# Swapping side chains in a minibinder against phage regulatory protein CII

The target is phage regulatory protein CII (CP76) from Ferrimonas.

Target sequence: MSNDKIYQLHKTLHAQSKLMGIDRLYAVVDQAFQHSRGHSIKKGTFHNKLNPDREAHKLNIDEFLHVLLALKAENHHAPILEDLLSLYGMRLEYLSDHPDRQHNYKSFMGDWMGLNKEHGDVQVALTSALSDYKISENELNGIKVELSEHIQALTRLRQALDNVCGKRLD

Starting binder sequence: SRIRMTFRPAKPGVSRRTIRRNLFLAYLAAQLPALLAKADLEDSDDDGGAHRPIRITFDDGNIVDIVIELN

Structure prediction before any mutation:
């Protein structure tokens, strides 16, 4: 992992902190830290920990996470996350809460309704063909087409379940 | 917290080792968004909360989609 990329991450964190205002950021972070941890961070130490050129001063993980939360409230967090994830060859994007989830369920419901329609078409074809106890060659071929469409609808429904149910880490 | 992850390969035949590594890295990366999503929920009237799907794209094109449910 390149020292230049780690230094760039620290520079990005420092630059975003300055855009928000480091004293303002400190006030938010110190208040949250007192609430969650019951102790205070010295202001001068906080300034030094944000400065990548102060090699003796580092943010610990708790401090880093509280800084990110405070920066997120003012929309200054994304460039820092981008730099962090790029160290590991990853890009992160937030998707809309509704399109992917609702689309997958909507597609599943559509496939389910389509299955019911195709089942009904098989029933109609069978009822019509058997009404006189004779099945013509044309009627047999029609039944086979509807059966094939019913099998395809079942296959689509089975595949749609995979989209609704994600894979889990064990 | 509860995390659901969906792996989407860029190409067929991705090795099991690559799948496990991508899922592990995506899980670690999701910890920061999980904290940030929790902060958003504390300001919301809707306790059923919008669990914004997160997409992690790797340099080789593999994707992990993540849904985070906060307690």
């Amino acid at each position: 992992m390149s020292n230049d990329k780690i230094y760039q991450l620290h520079k990005t964190l420092h630059a975003q902190s300055k855009l928000m205002g480091i004293d303002r950021l400190y006030a938010v972070v110190d208040q949250a830290f007192q609430h969650s941890r019951g102790h205070s961070i010295k202001k001068g130490t906080f300034h030094n920990k944000l400065n990548p050129d102060r090699e003796a001063h580092k943010l610990n993980i708790d401090e880093f996470l509280h800084v990110l939360l405070a920066l997120k409230a003012e929309n200054h967090h994304a460039p820092i996350l981008e730099d962090l994830l790029s160290l590991y060859g990853m890009r992160l994007e937030y998707l809309s809460d509704h399109p992917d989830r609702q689309h997958n369920y909507k597609s599943f419901m559509g496939d389910w309704m389509g299955l019911n329609k195709e089942h009904g078409d098989v029933q109609v074809a069978l009822t019509s063909a058997l009404s006189d106890y004779k099945i013509s060659e044309n009627e047999l071929n029609g039944i086979k087409v509807e059966l094939s469409e019913h099998i395809q609808a079942l296959t689509r429904l089975r595949q749609a379940l995979d989209n609704v149910c994600g894979k889990r880490l064990d | 917290s509860r995390i659901r992850m969906t792996f989407r390969p860029a190409k067929p035949g991705v090795s099991r080792r690559t799948i496990r590594r991508n899922l592990f890295l995506a899980y670690l990366a999701a910890q920061l968004p999980a904290l940030l999503a929790k902060a958003d929920l504390e300001d919301s009237d809707d306790d059923g909360g919008a669990h914004r799907p997160i997409r992690i794209t790797f340099d080789d094109g593999n994707i992990v989609d993540i849904v985070i449910e906060l307690n």

All structures and changes in binding described here come from computation, not measurement.

## Asp59 to Asn

Does the charge on binder loop residue Asp59 matter?

Prediction: Asp59 to Asn leaves the score about level. Either residue touches target Gly89 and hydrogen-bonds to it through the backbone, which needs no charge. The binder shifts, and its Arg8 gains a salt bridge with target Asp170. The start remains the parent sequence, the best design so far.

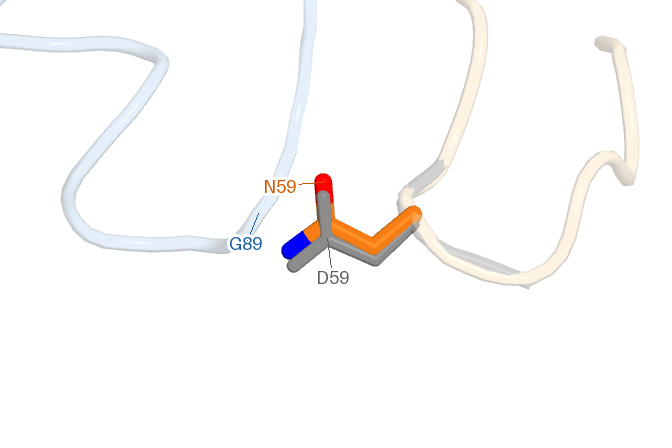
Asp59 to Asn near target Gly89, with the old side chain gray, the new one orange and the target blue. Here and below, any dashes link polar atoms that lie close in one sampled model; the description keeps to bonds found in a majority of the models.

## Phe58 to Val

Can a small hydrophobic residue replace Phe58 on the binder's second strand?

Prediction: Phe58 to Val is expected to impair binding severely and is dropped. The ring lies against target Met90, and valine may be too short to replace it, but this candidate cannot be placed reliably.

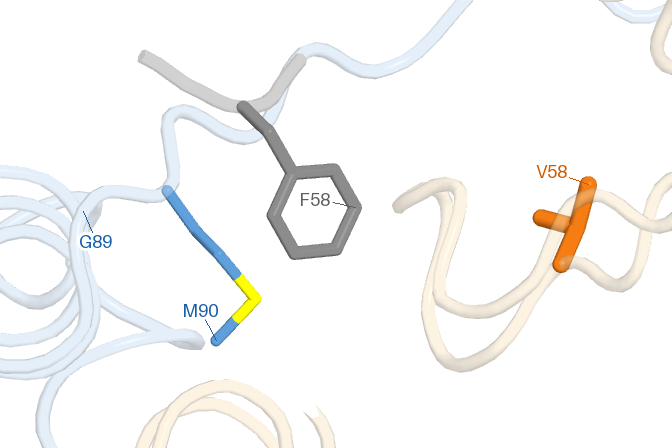
Phe58 to Val, overlaid on the parent pose near target Gly89 and Met90.

## Phe58 to Ile

What about isoleucine, one carbon larger than valine?

Prediction: Phe58 to Ile is also far inferior by the score, with no dependable pose. Hydrophobicity alone seems insufficient beside target Met90, and phenylalanine stays.

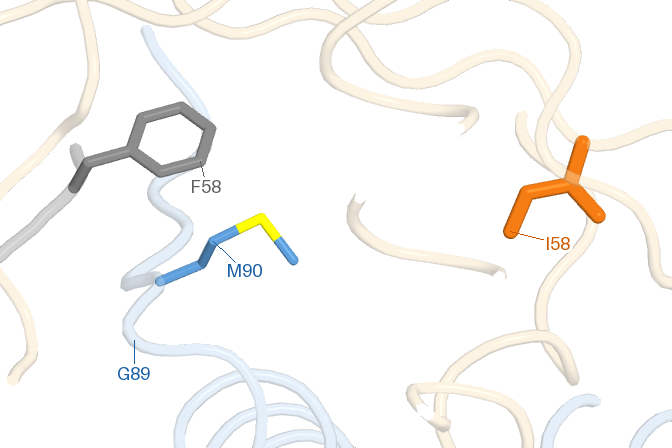
Phe58 to Ile, overlaid on the parent pose near target Gly89 and Met90.

## Leu35 to Tyr

How does an aromatic ring fare at position 35 of the binder's helix?

Prediction: Leu35 to Tyr is predicted to improve binding. Leucine only grazes target Leu69, whereas tyrosine rests against both Leu65 and Leu69, and binder Ala39 now meets Leu69 too. The ring probably covers this hydrophobic patch more fully. Tyr35 joins the parent sequence.

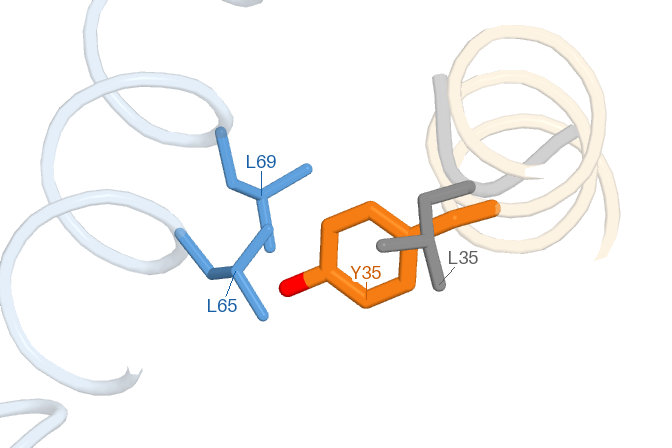
Leu35 to Tyr beside target Leu65 and Leu69.

## Ala37 to Gln

What happens when binder Ala37, on the same helix, becomes longer and polar?

Prediction: Ala37 to Gln is inferior by the score and is set aside. Alanine has no consistent target contact, and glutamine merely brushes target Tyr94, so the contacts leave the decline unexplained.

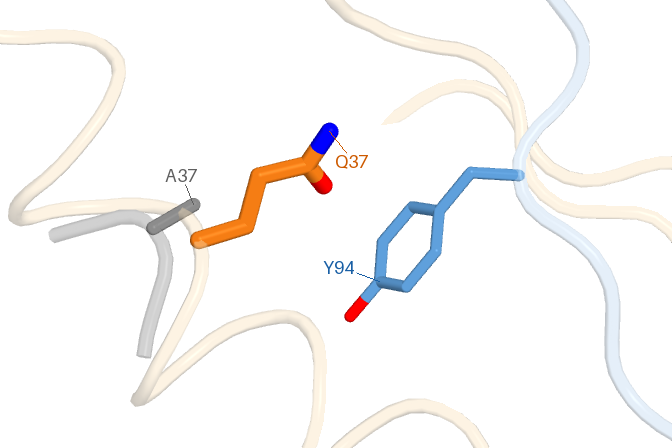
Ala37 to Gln near target Tyr94.

## Arg8 to His and Tyr35 to Glu

What follows from pairing Arg8 to His, on the binder's first strand, with Tyr35 to Glu?

Prediction: The pair is predicted to impair binding greatly, and neither is kept. Position 8 has no lasting target contact before or after. Glu35 gives up target Leu65 and Leu69, the binder moves, and its Leu32 and Ala39 lose target Leu68 and Leu69, respectively. A charge likely suits these leucines poorly, though that swap is not isolated.

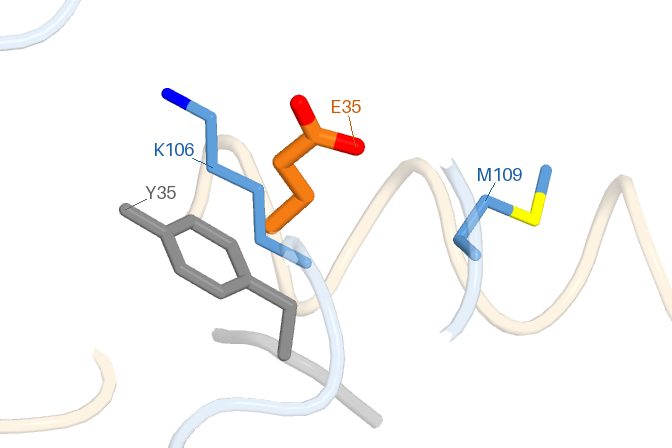
Tyr35 to Glu, with target Lys106 and Met109.

## Ala29 to Leu and Phe58 to Ile

Can the binder trade bulk between helix and strand through Ala29 to Leu and Phe58 to Ile?

Prediction: This candidate is far inferior by the score and is discarded. Both original residues touch target Met90, and no trustworthy pose emerges after the swaps. Ile58 already fares badly alone, so the effect of Leu29 is unclear.

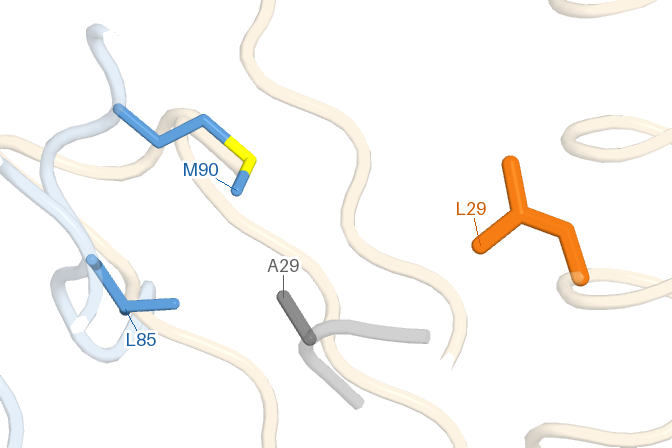
Ala29 to Leu, overlaid on the parent pose near target Leu85 and Met90.

## Asn22 to Gln and Ile54 to Pro

How does the binder respond to Asn22 to Gln in its helix and Ile54 to Pro in its second strand?

Prediction: Modelled binding is sharply impaired, so the parent sequence stands. Position 22 makes no steady target contact either way. Ile54 touches target Leu92 and Tyr94, while proline keeps only Tyr94. Proline generally fits strands poorly, making it the likelier cause.

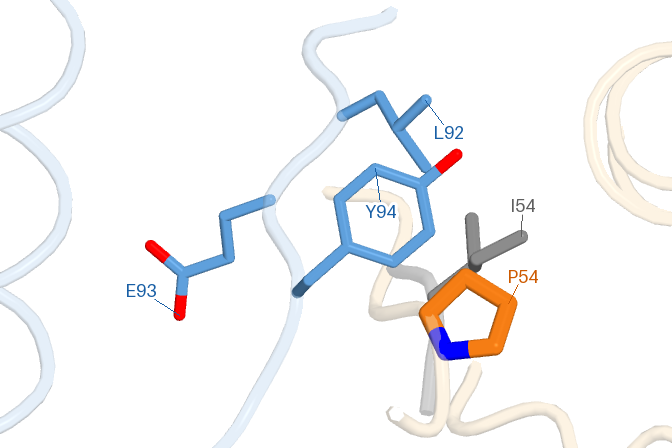
Ile54 to Pro opposite target Leu92, Glu93 and Tyr94.

## Ala29 to Ile and Arg55 to Val

What do two branched replacements in the binder, Ala29 to Ile and Arg55 to Val, do together?

Prediction: They are far inferior by the score and are not retained. Ile29 keeps target Met90 and adds Leu85. Val55 keeps target Leu95 and the backbone bond to Glu93, but stops packing against Glu93. Binder Ile56 also loses target Leu92. Crowding at position 29 is plausible, but either swap could be responsible.

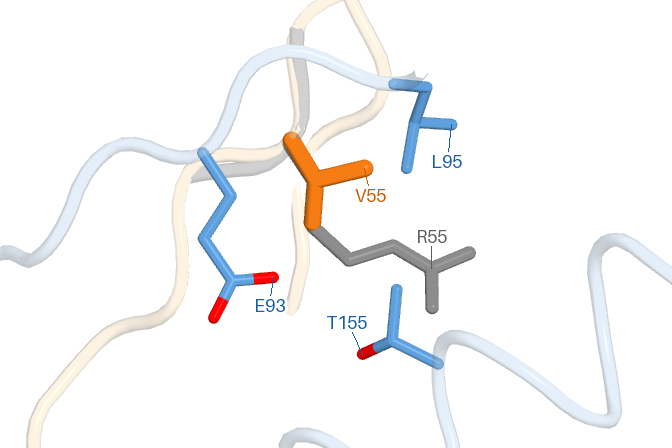
Arg55 to Val, with target Glu93, Leu95 and Thr155.

## Phe58 to Asn

Would a polar amide serve at binder position 58?

Prediction: Phe58 to Asn is predicted to impair binding heavily and is rejected. As with valine and isoleucine, the pose is uncertain, suggesting that the site by target Met90 favors a large, flat ring.

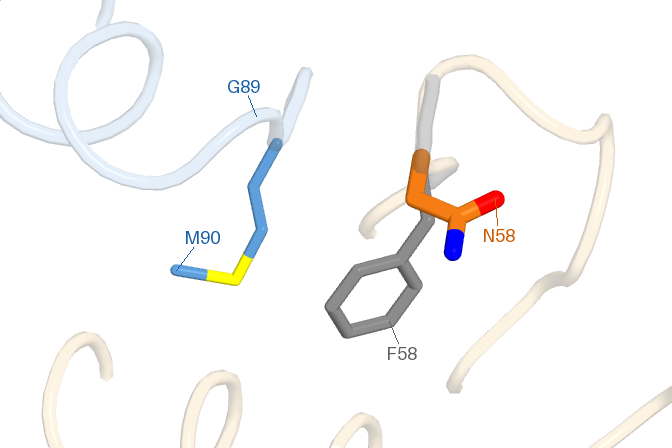
Phe58 to Asn, overlaid on the parent pose near target Gly89 and Met90.

## Pro53 to Arg

What if the binder's rigid Pro53 becomes a flexible, charged arginine?

Prediction: By the score, Pro53 to Arg is inferior, so proline stays. Arginine preserves the backbone bond and packing with target Leu95 and adds a salt bridge to Asp97. However, the binder shifts, and its helix loses contacts with target Leu65, Leu68 and Leu69. Those losses may outweigh the new charge pair.

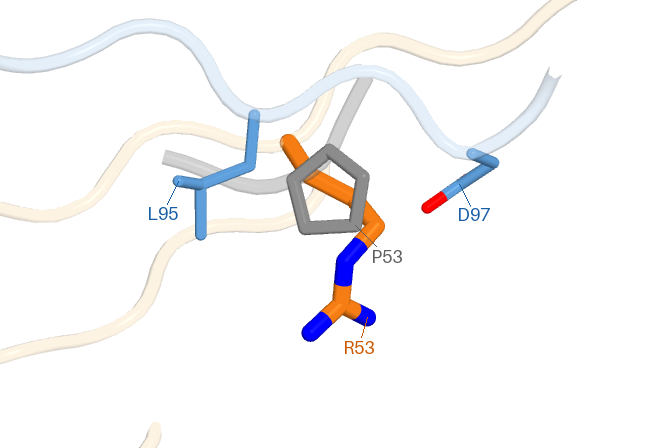
Pro53 to Arg beside target Leu95 and Asp97.

## Arg55 to Tyr

Does a ring suit position 55 of the binder's second strand?

Prediction: Arg55 to Tyr greatly impairs computed binding and is left behind. Arginine lies against target Glu93 and Leu95, with a backbone bond to Glu93. The candidate has no reliable pose from which to read a cause.

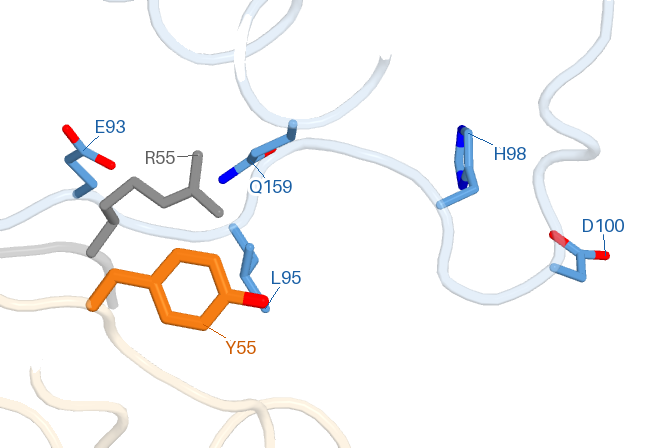
Arg55 to Tyr, with target Glu93, Leu95 and His98.

## His51 to Ile and Arg52 to Ile

What comes of making that binder strand more hydrophobic with His51 to Ile and Arg52 to Ile?

Prediction: The candidate is superior by the score and becomes the parent sequence. Position 51 still has no steady target contact, and Ile52 touches target Tyr94 as arginine does. Binder Pro33 gains target Leu92 and Tyr94, while binder Leu32 loses target Leu68. Isoleucine's preference for strands may help, but neither swap can be credited alone.

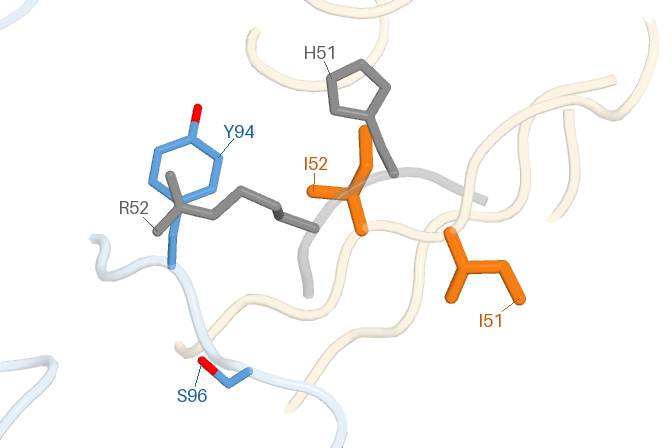
His51 to Ile and Arg52 to Ile near target Tyr94 and Ser96.

## Arg8 to Gln

Does the binder need a positive charge at position 8?

Prediction: Arg8 to Gln makes little difference to expected binding. In the current parent sequence, arginine touches target Asp170. Glutamine loses that contact, which therefore seems dispensable. Arg8 remains.

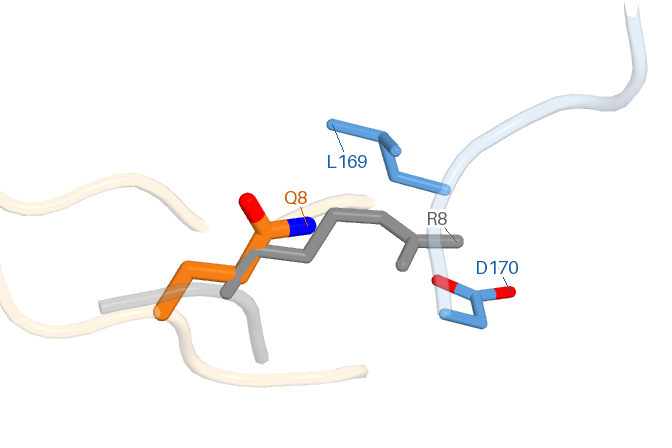
Arg8 to Gln near target Leu169 and Asp170.

## Ile54 to Leu and Arg55 to Asn

How do the neighboring binder swaps Ile54 to Leu and Arg55 to Asn fare?

Prediction: They roughly tie with the parent sequence, which is unchanged. Leu54 maintains contact with target Leu92 and Tyr94. Asn55 loses target Leu95 but holds the backbone bond to Glu93. Arginine thus appears replaceable, at least alongside Leu54.

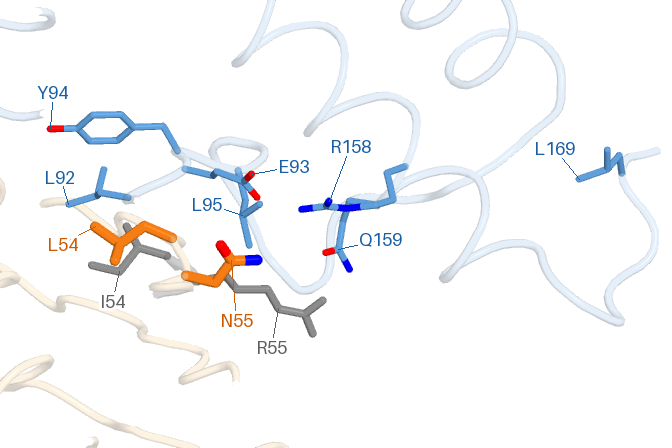
Ile54 to Leu and Arg55 to Asn opposite target Leu92 through Leu95.

## Tyr35 to Leu

With isoleucines now at binder positions 51 and 52, what does restoring Leu35 do?

Prediction: Tyr35 to Leu is predicted to impair binding. Leucine still touches target Leu65, but loses Leu69 and tyrosine's hydrogen bond to the Leu65 backbone. Binder Leu32 regains target Leu68, apparently without compensating. Tyr35 stays.

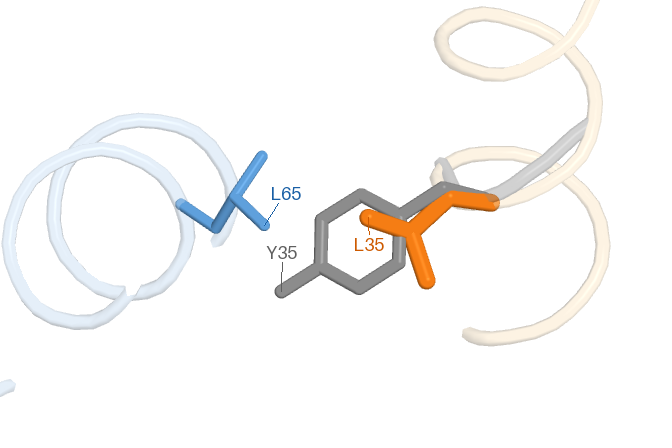
Tyr35 to Leu beside target Leu65.

## Pro33 to Val

What happens if valine replaces Pro33 in the binder's helix?

Prediction: Pro33 to Val is superior by the score and is carried forward. Proline touches target Leu92 and Tyr94, and valine only Tyr94, so contacts do not explain the gain. Restoring a backbone amide hydrogen might steady the helix.

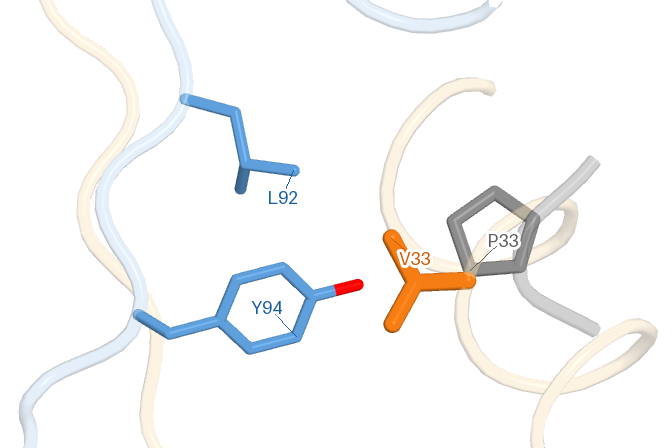
Pro33 to Val near target Leu92 and Tyr94.

## Ile54 to Gln and Ile56 to Ser

How does the binder's second strand handle the polar swaps Ile54 to Gln and Ile56 to Ser?

Prediction: Together they are predicted to impair binding drastically, and neither is adopted. The isoleucines jointly cover target Met90, Leu92 and Tyr94. Polar replacements probably match that surface poorly, though no credible pose is available to check.

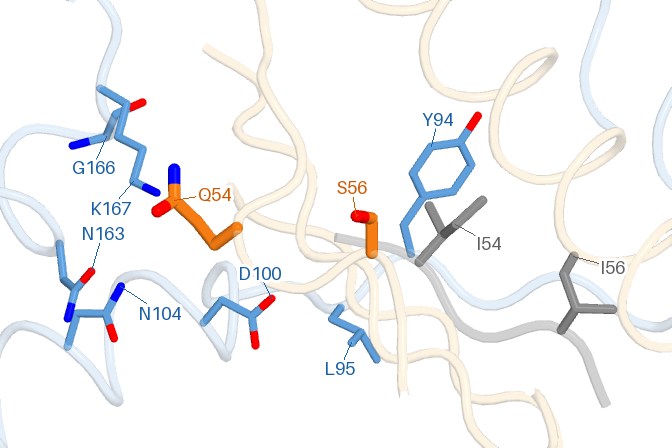
Ile54 to Gln and Ile56 to Ser, overlaid on the parent pose with target Tyr94, Leu95 and Asp100.

## What the predictions favor

The best design combines Pro33 to Val, Leu35 to Tyr, His51 to Ile and Arg52 to Ile. It is far superior to the start by the score, and its interface is modelled with confidence.

Final binder sequence: SRIRMTFRPAKPGVSRRTIRRNLFLAYLAAQLVAYLAKADLEDSDDDGGAIIPIRITFDDGNIVDIVIELN

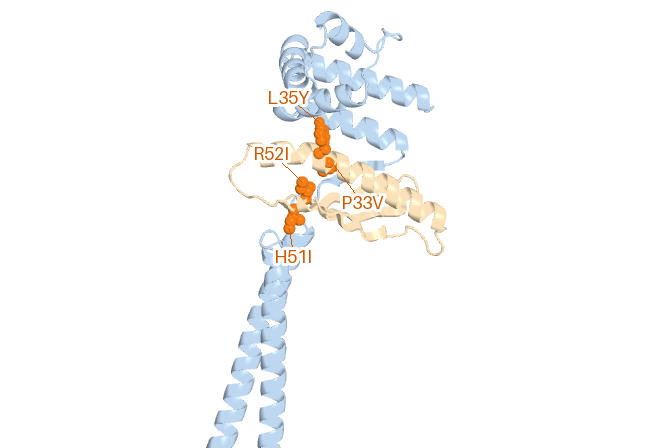
The final complex, with the target pale blue, the binder pale orange and side chains that differ from the start as orange spheres.

The predictions favor a binder that pairs with the target's strand, with backbone hydrogen bonds from binder positions 53, 55, 57 and 59 to target Leu95, Glu93, Arg91 and Gly89, respectively. Along this stretch they prefer Pro53, the Phe58 ring against target Met90, and hydrophobic residues at 54 and 56. Isoleucines at 51 and 52 are favored as a pair.

On the binder's helix, they favor valine over proline at 33, and tyrosine at 35 against target Leu65 and Leu69. Binder Leu25, Ala29, Leu32, Leu36 and Ala39 complete the hydrophobic face, while Asp40 forms a salt bridge with target Lys72.

They argue against smaller residues at binder position 58, and against Gln37, Arg53 and Tyr55. Evidence from paired swaps also cautions, less firmly, against bulk at 29, glutamate at 35, proline at 54, and polar residues at 54 and 56.